Mutating a nanobody against parafibromin

The target is parafibromin: MAISDWCLLFLVNTTAFVLSLANSSRTPIIIIPAATTSLITMLNAKDLLQDLKFITSEDKKKQGIQRDNEVLLQRRKDQVQPGGATISVTVPYRVIDQPLKLAPQDWDRVVAVFVQGPAWQFKGWPWLLPDGSPVDIFAKIRAFHLKYDEARMDPNVQKWDVTVLELSHHKRHLDRPVFLRFWETLDRYMVKHKSHLRF

The binder starts as this nanobody, numbered sequentially rather than by an antibody scheme: QVQLQESGGGLVQAGGSLRLSCKASGIRFIKLEQTWYRQAPGKERELVALISTSGAIKTVDSVKGRFTISRDNVQNTVYLEMNNLKPEDTAVYYCNAENPKRGVDYWGQGTQVTVSS

Co-folded model of the target and the binder:
């Protein structure tokens, strides 16, 4: 058996294990906008959030990447053990862009949302107030907005309690700190508000 | 420059009370979420209580009914009223403030609370 054939078999088995973890009752869910004009889409979410590198959805399309209904992230992080030792662990996160297909019980696993800007993004969500305000959604789910630093701030994003993540339009060496801040912010939030999820 | 300064710690007998304060300079608490953490020797830091930007309060079960968090936006200070103290409450208590818009946080240096039996 060639070494490459053995590696392919290992890769297939690893993918099946990762998909099983994505469907567990404990896998945290990140919701992103379905809009094609969003800087984060199902095409590039893995590059942005797992690999900490901004690649446009248009470039992903040019590479022949097709969207899936969900993306599984394998996030590496250091975890402090009892006694102070640090180990490296991999934590799965599930990314989706069609949240209204979630079962009602899955909403407890939703930890983050990327806000596009328009309030209609939240139509049909749990906790939407009768006046259409998403303020109670943001009390239950940590909200983020990704924009270019030169772009105008959306008026809703300005007034809502969302964490704004700004990318330089041109300086790609500045991407990694932006996505690290996303993860640091989400980690703090999950310790405070999602302690029932193991992350 | 942003600084958080805790005060009000010390040595107290079991059943006693202390009031911790955390005063901020260089930033206004009114737009921030404040959290008290504590860390006993050899243990991980743990959340004790928080107060959100809107004033919503969360307190962990181990101190529920004994500890109360509050915020004075005029004095730019957050408080932790600690009553009926127990030896297991002995720890360094840390003040934390997070800016949710920027996704960054700030820490104080901590204040020691020691509860003797």
């Amino acid at each position: 058996m060639a070494i490459s054939d053995w590696c392919l078999l290992f890769l297939v088995n690893t993918t099946a294990f990762v998909l099983s973890l994505a469907n567990s009752s404990r896998t945290p869910i990140i919701i992103i906008p379905a809009a094609t004009t969003s800087l984060i889409t199902m095409l590039n979410a893995k590059d942005l959030l797992q690999d900490l590198k901004f690649i446009t959805s248009e470039d992903k399309k040019k590479q022949g990447i097709q969207r899936d209904n969900e993306v599984l992230l394998q996030r590496r992080k250091d975890q402090v053990q009892p006694g102070g030792a640090t180990i490296s662990v991999t934590v799965p996160y599930r990314v989706i862009d069609q949240p209204l297909k979630l079962a009602p019980q899955d909403w407890d696993r939703v930890v983050a949302v990327f806000v596009q800007g328009p309030a209609w993004q939240f139509k049909g969500w749990p906790w939407l107030l009768p006046d259409g305000s998403p303020v109670d959604i943001f009390a239950k789910i940590r909200a983020f907005h990704l924009k270019y630093d030169e772009a105008r701030m959306d008026p809703n994003v300005q007034k809502w309690d969302v964490t704004v993540l700004e990318l330089s339009h041109h300086k790609r060496h500045l991407d990694r700190p932006v996505f690290l801040r996303f993860w640091e912010t989400l980690d703090r939030y999950m310790v405070k508000h999602k302690s029932h999820l193991r992350f | 420059q942003v600084q958080l300064q805790e005060s009000g710690g010390g040595l107290v007998q079991a059943g006693g009370s202390l009031r911790l304060s955390c005063k901020a300079s260089g930033i206004r608490f009114i737009k921030l979420e404040q959290t008290w953490y504590r860390q006993a020797p050899g243990k991980e830091r743990e959340l004790v209580a928080l107060i959100s930007t809107s004033g919503a309060i969360k307190t962990v079960d181990s101190v529920k009914g004994r500890f109360t968090i509050s915020r004075d936006n005029v004095q730019n200070t957050v408080y932790l009223e600690m009553n009926n103290l127990k030896p297991e409450d002995t720890a360094v208590y840390y003040c934390n403030a997070e800016n949710p818009k920027r996704g960054v946080d700030y820490w104080g240096q901590g204040t020691q609370v020691t509860v003797s039996s």

Every structure and binding outcome described here is computed, not measured.

The first design carries G103N in the binder's CDR3 and comes out ahead in the prediction. Glycine offers only backbone hydrogen bonds to target T185 and R188. Asparagine hydrogen bonds to T185 and rests against E184, T185 and R188, so a small polar side chain seems to suit this target helix. Elsewhere, binder K101 gains a salt bridge to target D161, while binder E98 loses one to target R142. This becomes the best design so far.

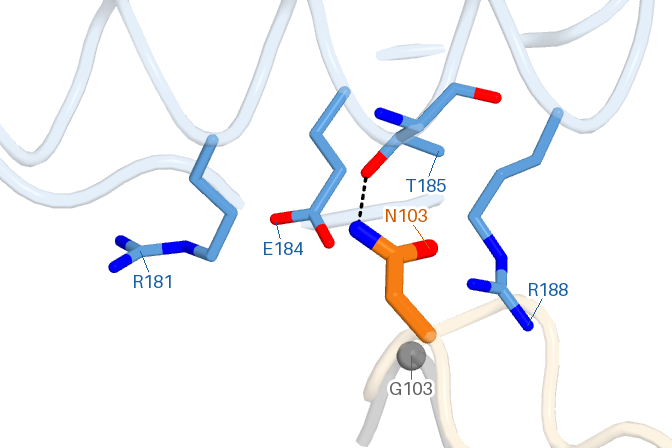
G103N beside target R181, E184, T185 and R188 in blue, with the old residue in gray overlaid on the new pose and the new side chain in orange. Only one of the repeated predictions is pictured each time, with dashes for its possible hydrogen bonds; the text goes by what most predictions agree on, which may be fewer bonds.

Adding E33D in CDR1, S54A in CDR2 and K101Y in CDR3 is predicted to be very harmful. Binder E33 and K101 ordinarily form salt bridges with target K192 and D161, whereas S54 only grazes target A139. Shortening one charged side chain and removing another charge may disrupt both pairs, but the binder cannot be placed reliably and no single mutation can be blamed.

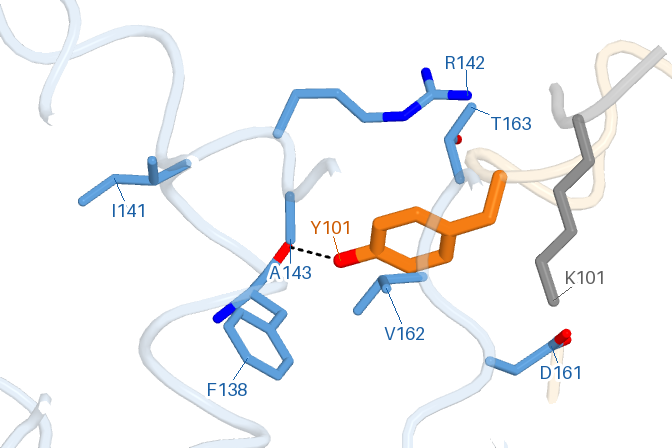
K101Y with nearby target residues, including F138, R142, D161 and T163.

P100I in CDR3 falls far behind the best design so far in the prediction. Proline only brushes target R142 and T185, while isoleucine lies against R142 and D161 and makes backbone hydrogen bonds to R142 and T163. Binder K101 trades its salt bridge to target D161 for bonds to the target backbone. With gains as well as losses, the contacts do not explain so large a drop.

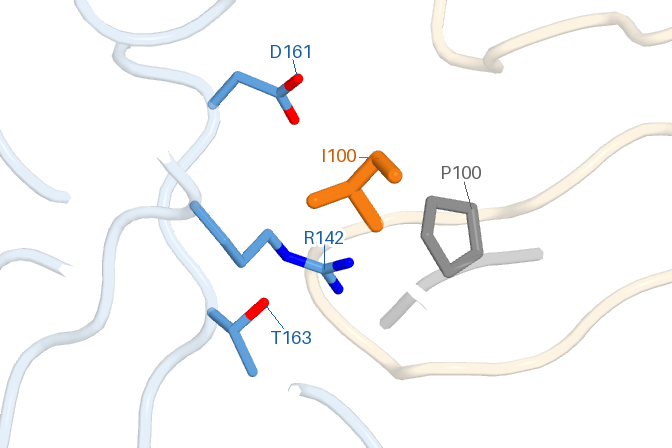
P100I with target R142, D161 and T163.

V104Y, also in CDR3, is predicted to be strongly harmful. Valine makes only glancing contact with target R188, and the tyrosine design has no dependable bound structure. The larger ring may crowd the loop or change its shape.

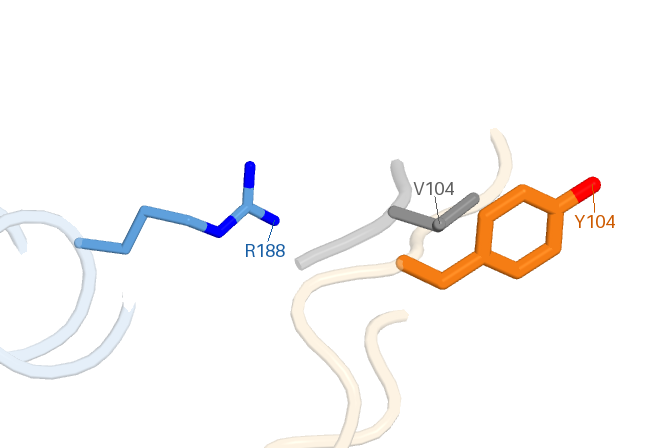
V104Y beside target R188.

With N103W, the design comes out far behind in the prediction. Asparagine fits against target E184, T185 and R188, but with tryptophan the binder's placement is uncertain. A CDR3 site that accepts glycine and asparagine plausibly lacks room for an indole ring.

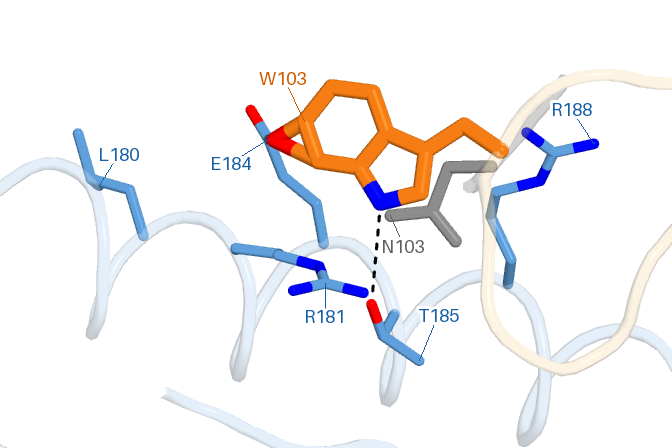
N103W with target L180, R181, E184, T185 and R188.

Combining S54K in CDR2 with K101G and D105L in CDR3 is predicted to do considerable harm. The new lysine forms a salt bridge with target D136. However, glycine replaces the salt bridge to target D161 with backbone bonds to T163, and leucine touches target R188 without pairing with its charge. Binder N103 also loses close contact with target E184 and R188. The losses may outweigh the gains, though the mutations' effects cannot be separated.

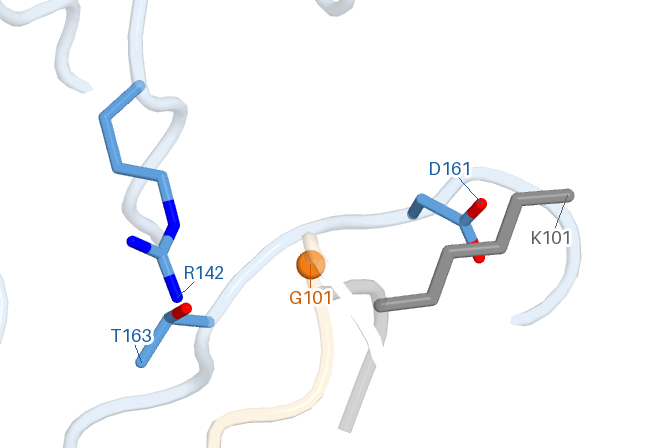
K101G near target R142, D161 and T163, with the old binder overlaid on the new pose.

E33N alone puts the design far behind in the prediction. This CDR1 glutamate forms a salt bridge with target K192 and a hydrogen bond with H193. Asparagine is shorter and neutral, and gives no trustworthy complex, suggesting that glutamate's charge, its reach or both matter.

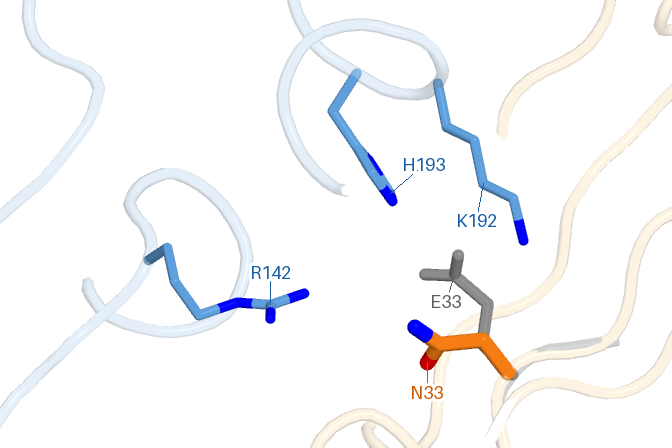
E33N overlaid on the earlier pose, with target R142, K192 and H193.

Another CDR1 mutation, T35N, is predicted to be very harmful. Threonine and asparagine both merely skim target K192, so the contacts offer no explanation.

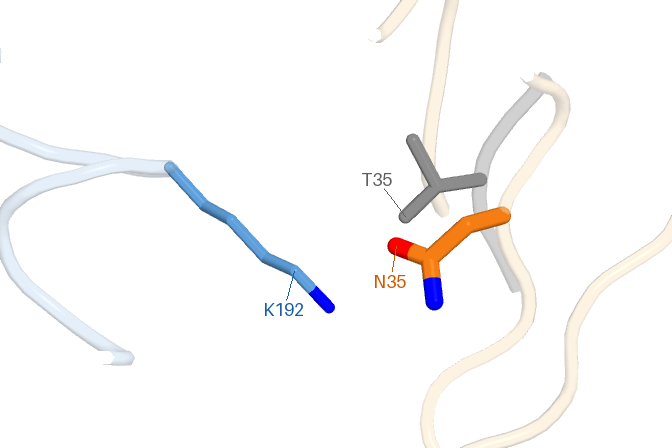
T35N beside target K192.

The CDR2 mutations L50F, T53P and K58N together come out far behind in the prediction. Binder L50 sits against target K192 and H193, binder K58 hydrogen bonds to the K192 backbone, and binder T53 has no lasting contact. The mutant finds no convincing placement. Added bulk, a constrained backbone or shorter reach could each be responsible.

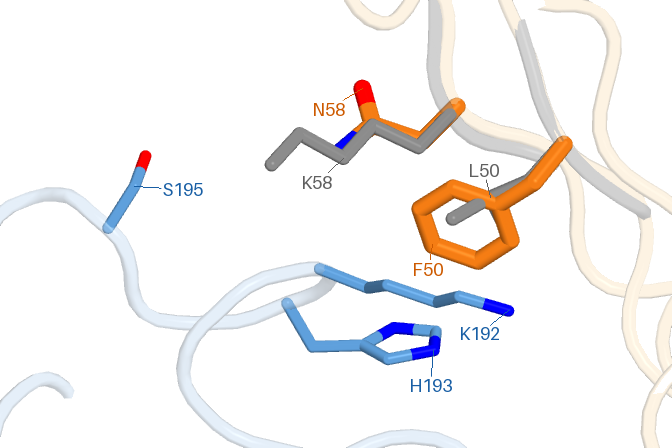
L50F and K58N overlaid on the earlier pose, with target K192, H193 and S195.

S54R in CDR2 is predicted to be helpful. Where serine scarcely reaches target A139, arginine lies against target F138 and hydrogen bonds to the backbone of W160. Its length and hydrogen-donating tip probably let it span a gap that serine cannot. The best design so far now carries S54R and G103N.

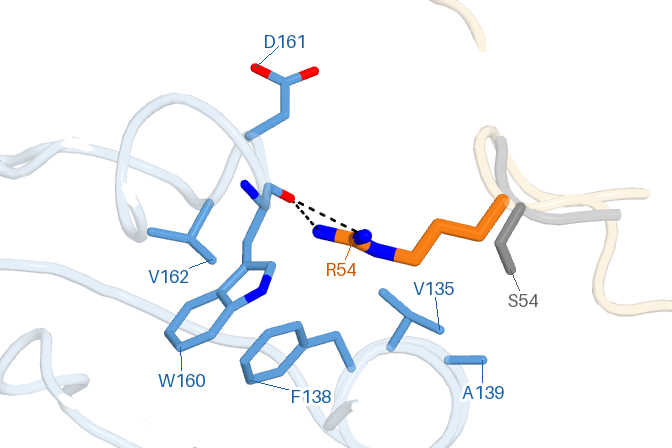
S54R with nearby target residues, including V135, F138, A139 and W160.

On this new background, P100I comes out far behind in the prediction. Isoleucine keeps proline's backbone bond to target R142, adds one to T163 and leans on R142. Meanwhile, binder R54 loses its contacts with target F138 and W160, and binder K101 no longer rests on target D161. The cost may lie in rearranged neighbors, although other hydrogen bonds form and the contacts leave the cause unclear.

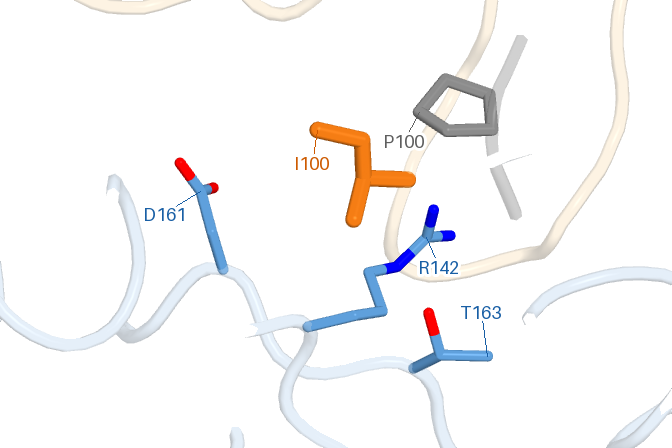
P100I among target R142, D161 and T163.

L50D in CDR2 is predicted to be highly harmful. Leucine covers both target K192 and H193, but aspartate reaches only H193, and binder K58 moves its hydrogen bond from the K192 backbone to H193. Despite the nearby positive charge, this spot seems to need a nonpolar surface, perhaps for the lysine's hydrocarbon stem.

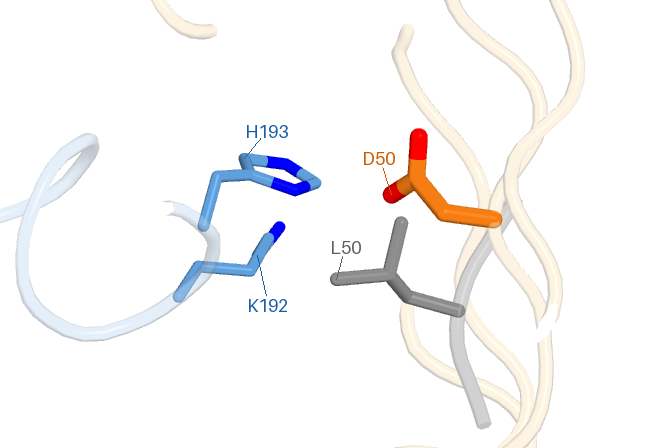
L50D with target K192 and H193.

P100E leaves the design far behind in the prediction. Proline makes a backbone hydrogen bond to target R142, and with glutamate no reliable complex emerges. An acid might pair with that arginine, but it would also sit near target D161, where repulsion is possible.

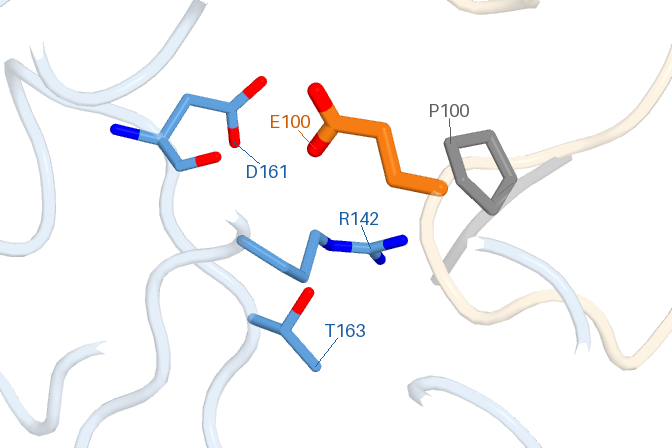
P100E overlaid on the earlier pose, with target R142, D161 and T163.

The mutation L50E is predicted to be very harmful. Leucine's fit against target K192 and H193 gives way to an uncertain binding arrangement. Since acids of both lengths fare poorly, the likelier problem is putting a charge in place of a hydrophobic group.

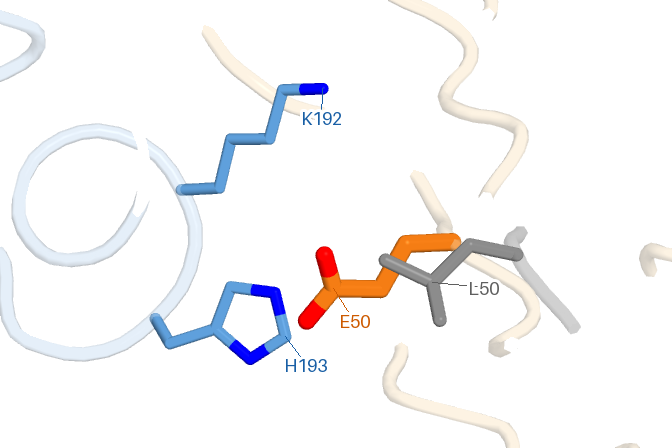
L50E overlaid on the earlier pose, with target K192 and H193.

A design combining K31F in CDR1 with P100I and N103G in CDR3 comes out far ahead in the prediction, and all three mutations are kept. Lysine 31 has no stable target contact, whereas phenylalanine lies against target K159 and D161. Isoleucine adds a backbone bond to target T163 and sits against R142 and D161. The restored glycine gives up asparagine's side-chain contacts and bonds through its backbone to target T185 and R188.

The binder also shifts, so that its T53 hydrogen bonds to target D161 and its R54 leaves target F138 and W160 for V135 and D161. P100I alone is twice predicted to be very harmful, so its effect appears to depend on context. Glycine may let the loop accommodate isoleucine, or phenylalanine may steady the shifted pose, but no design separates these possibilities.

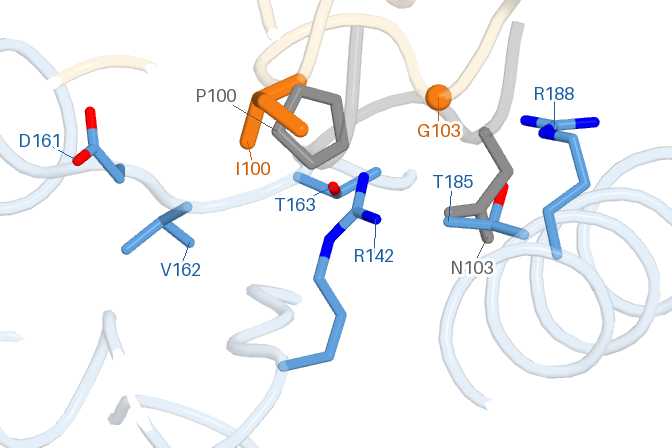
N103G and P100I near target R142, D161, T163, T185 and R188, with the old binder overlaid on the new pose.

This design is the best overall, far ahead of the start in the prediction and with a confidently modelled interface. Its net mutations are K31F, S54R and P100I: QVQLQESGGGLVQAGGSLRLSCKASGIRFIFLEQTWYRQAPGKERELVALISTRGAIKTVDSVKGRFTISRDNVQNTVYLEMNNLKPEDTAVYYCNAENIKRGVDYWGQGTQVTVSS

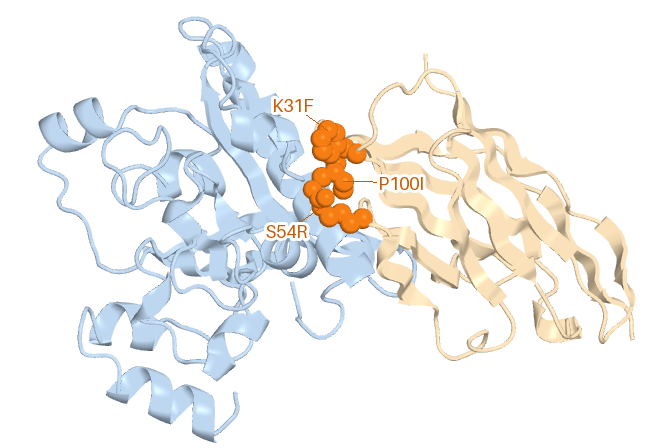
The final complex, with the target in pale blue, the binder in pale orange and the side chains that differ from the start as orange spheres.

The predictions favor a binder that meets parafibromin's basic residues with well-placed acids: binder E33 against target K192 and H193, E98 against R142, R188 and K192, and D105 against R188. Beside these, they favor a nonpolar leucine at binder position 50. Binder K58 and K101 supply long side chains that hydrogen bond to the target backbone, although neither is tested alone. Around target D161, the favored arrangement has arginine at binder position 54 and threonine at 53, with aromatic F31, hydrophobic I100 and flexible G103 taken as a set.

The predictions argue against acids at binder positions 50 and 100, asparagine at 33 or 35, large aromatic rings at 103 or 104, and isoleucine at 100 while K31 and N103 remain in place.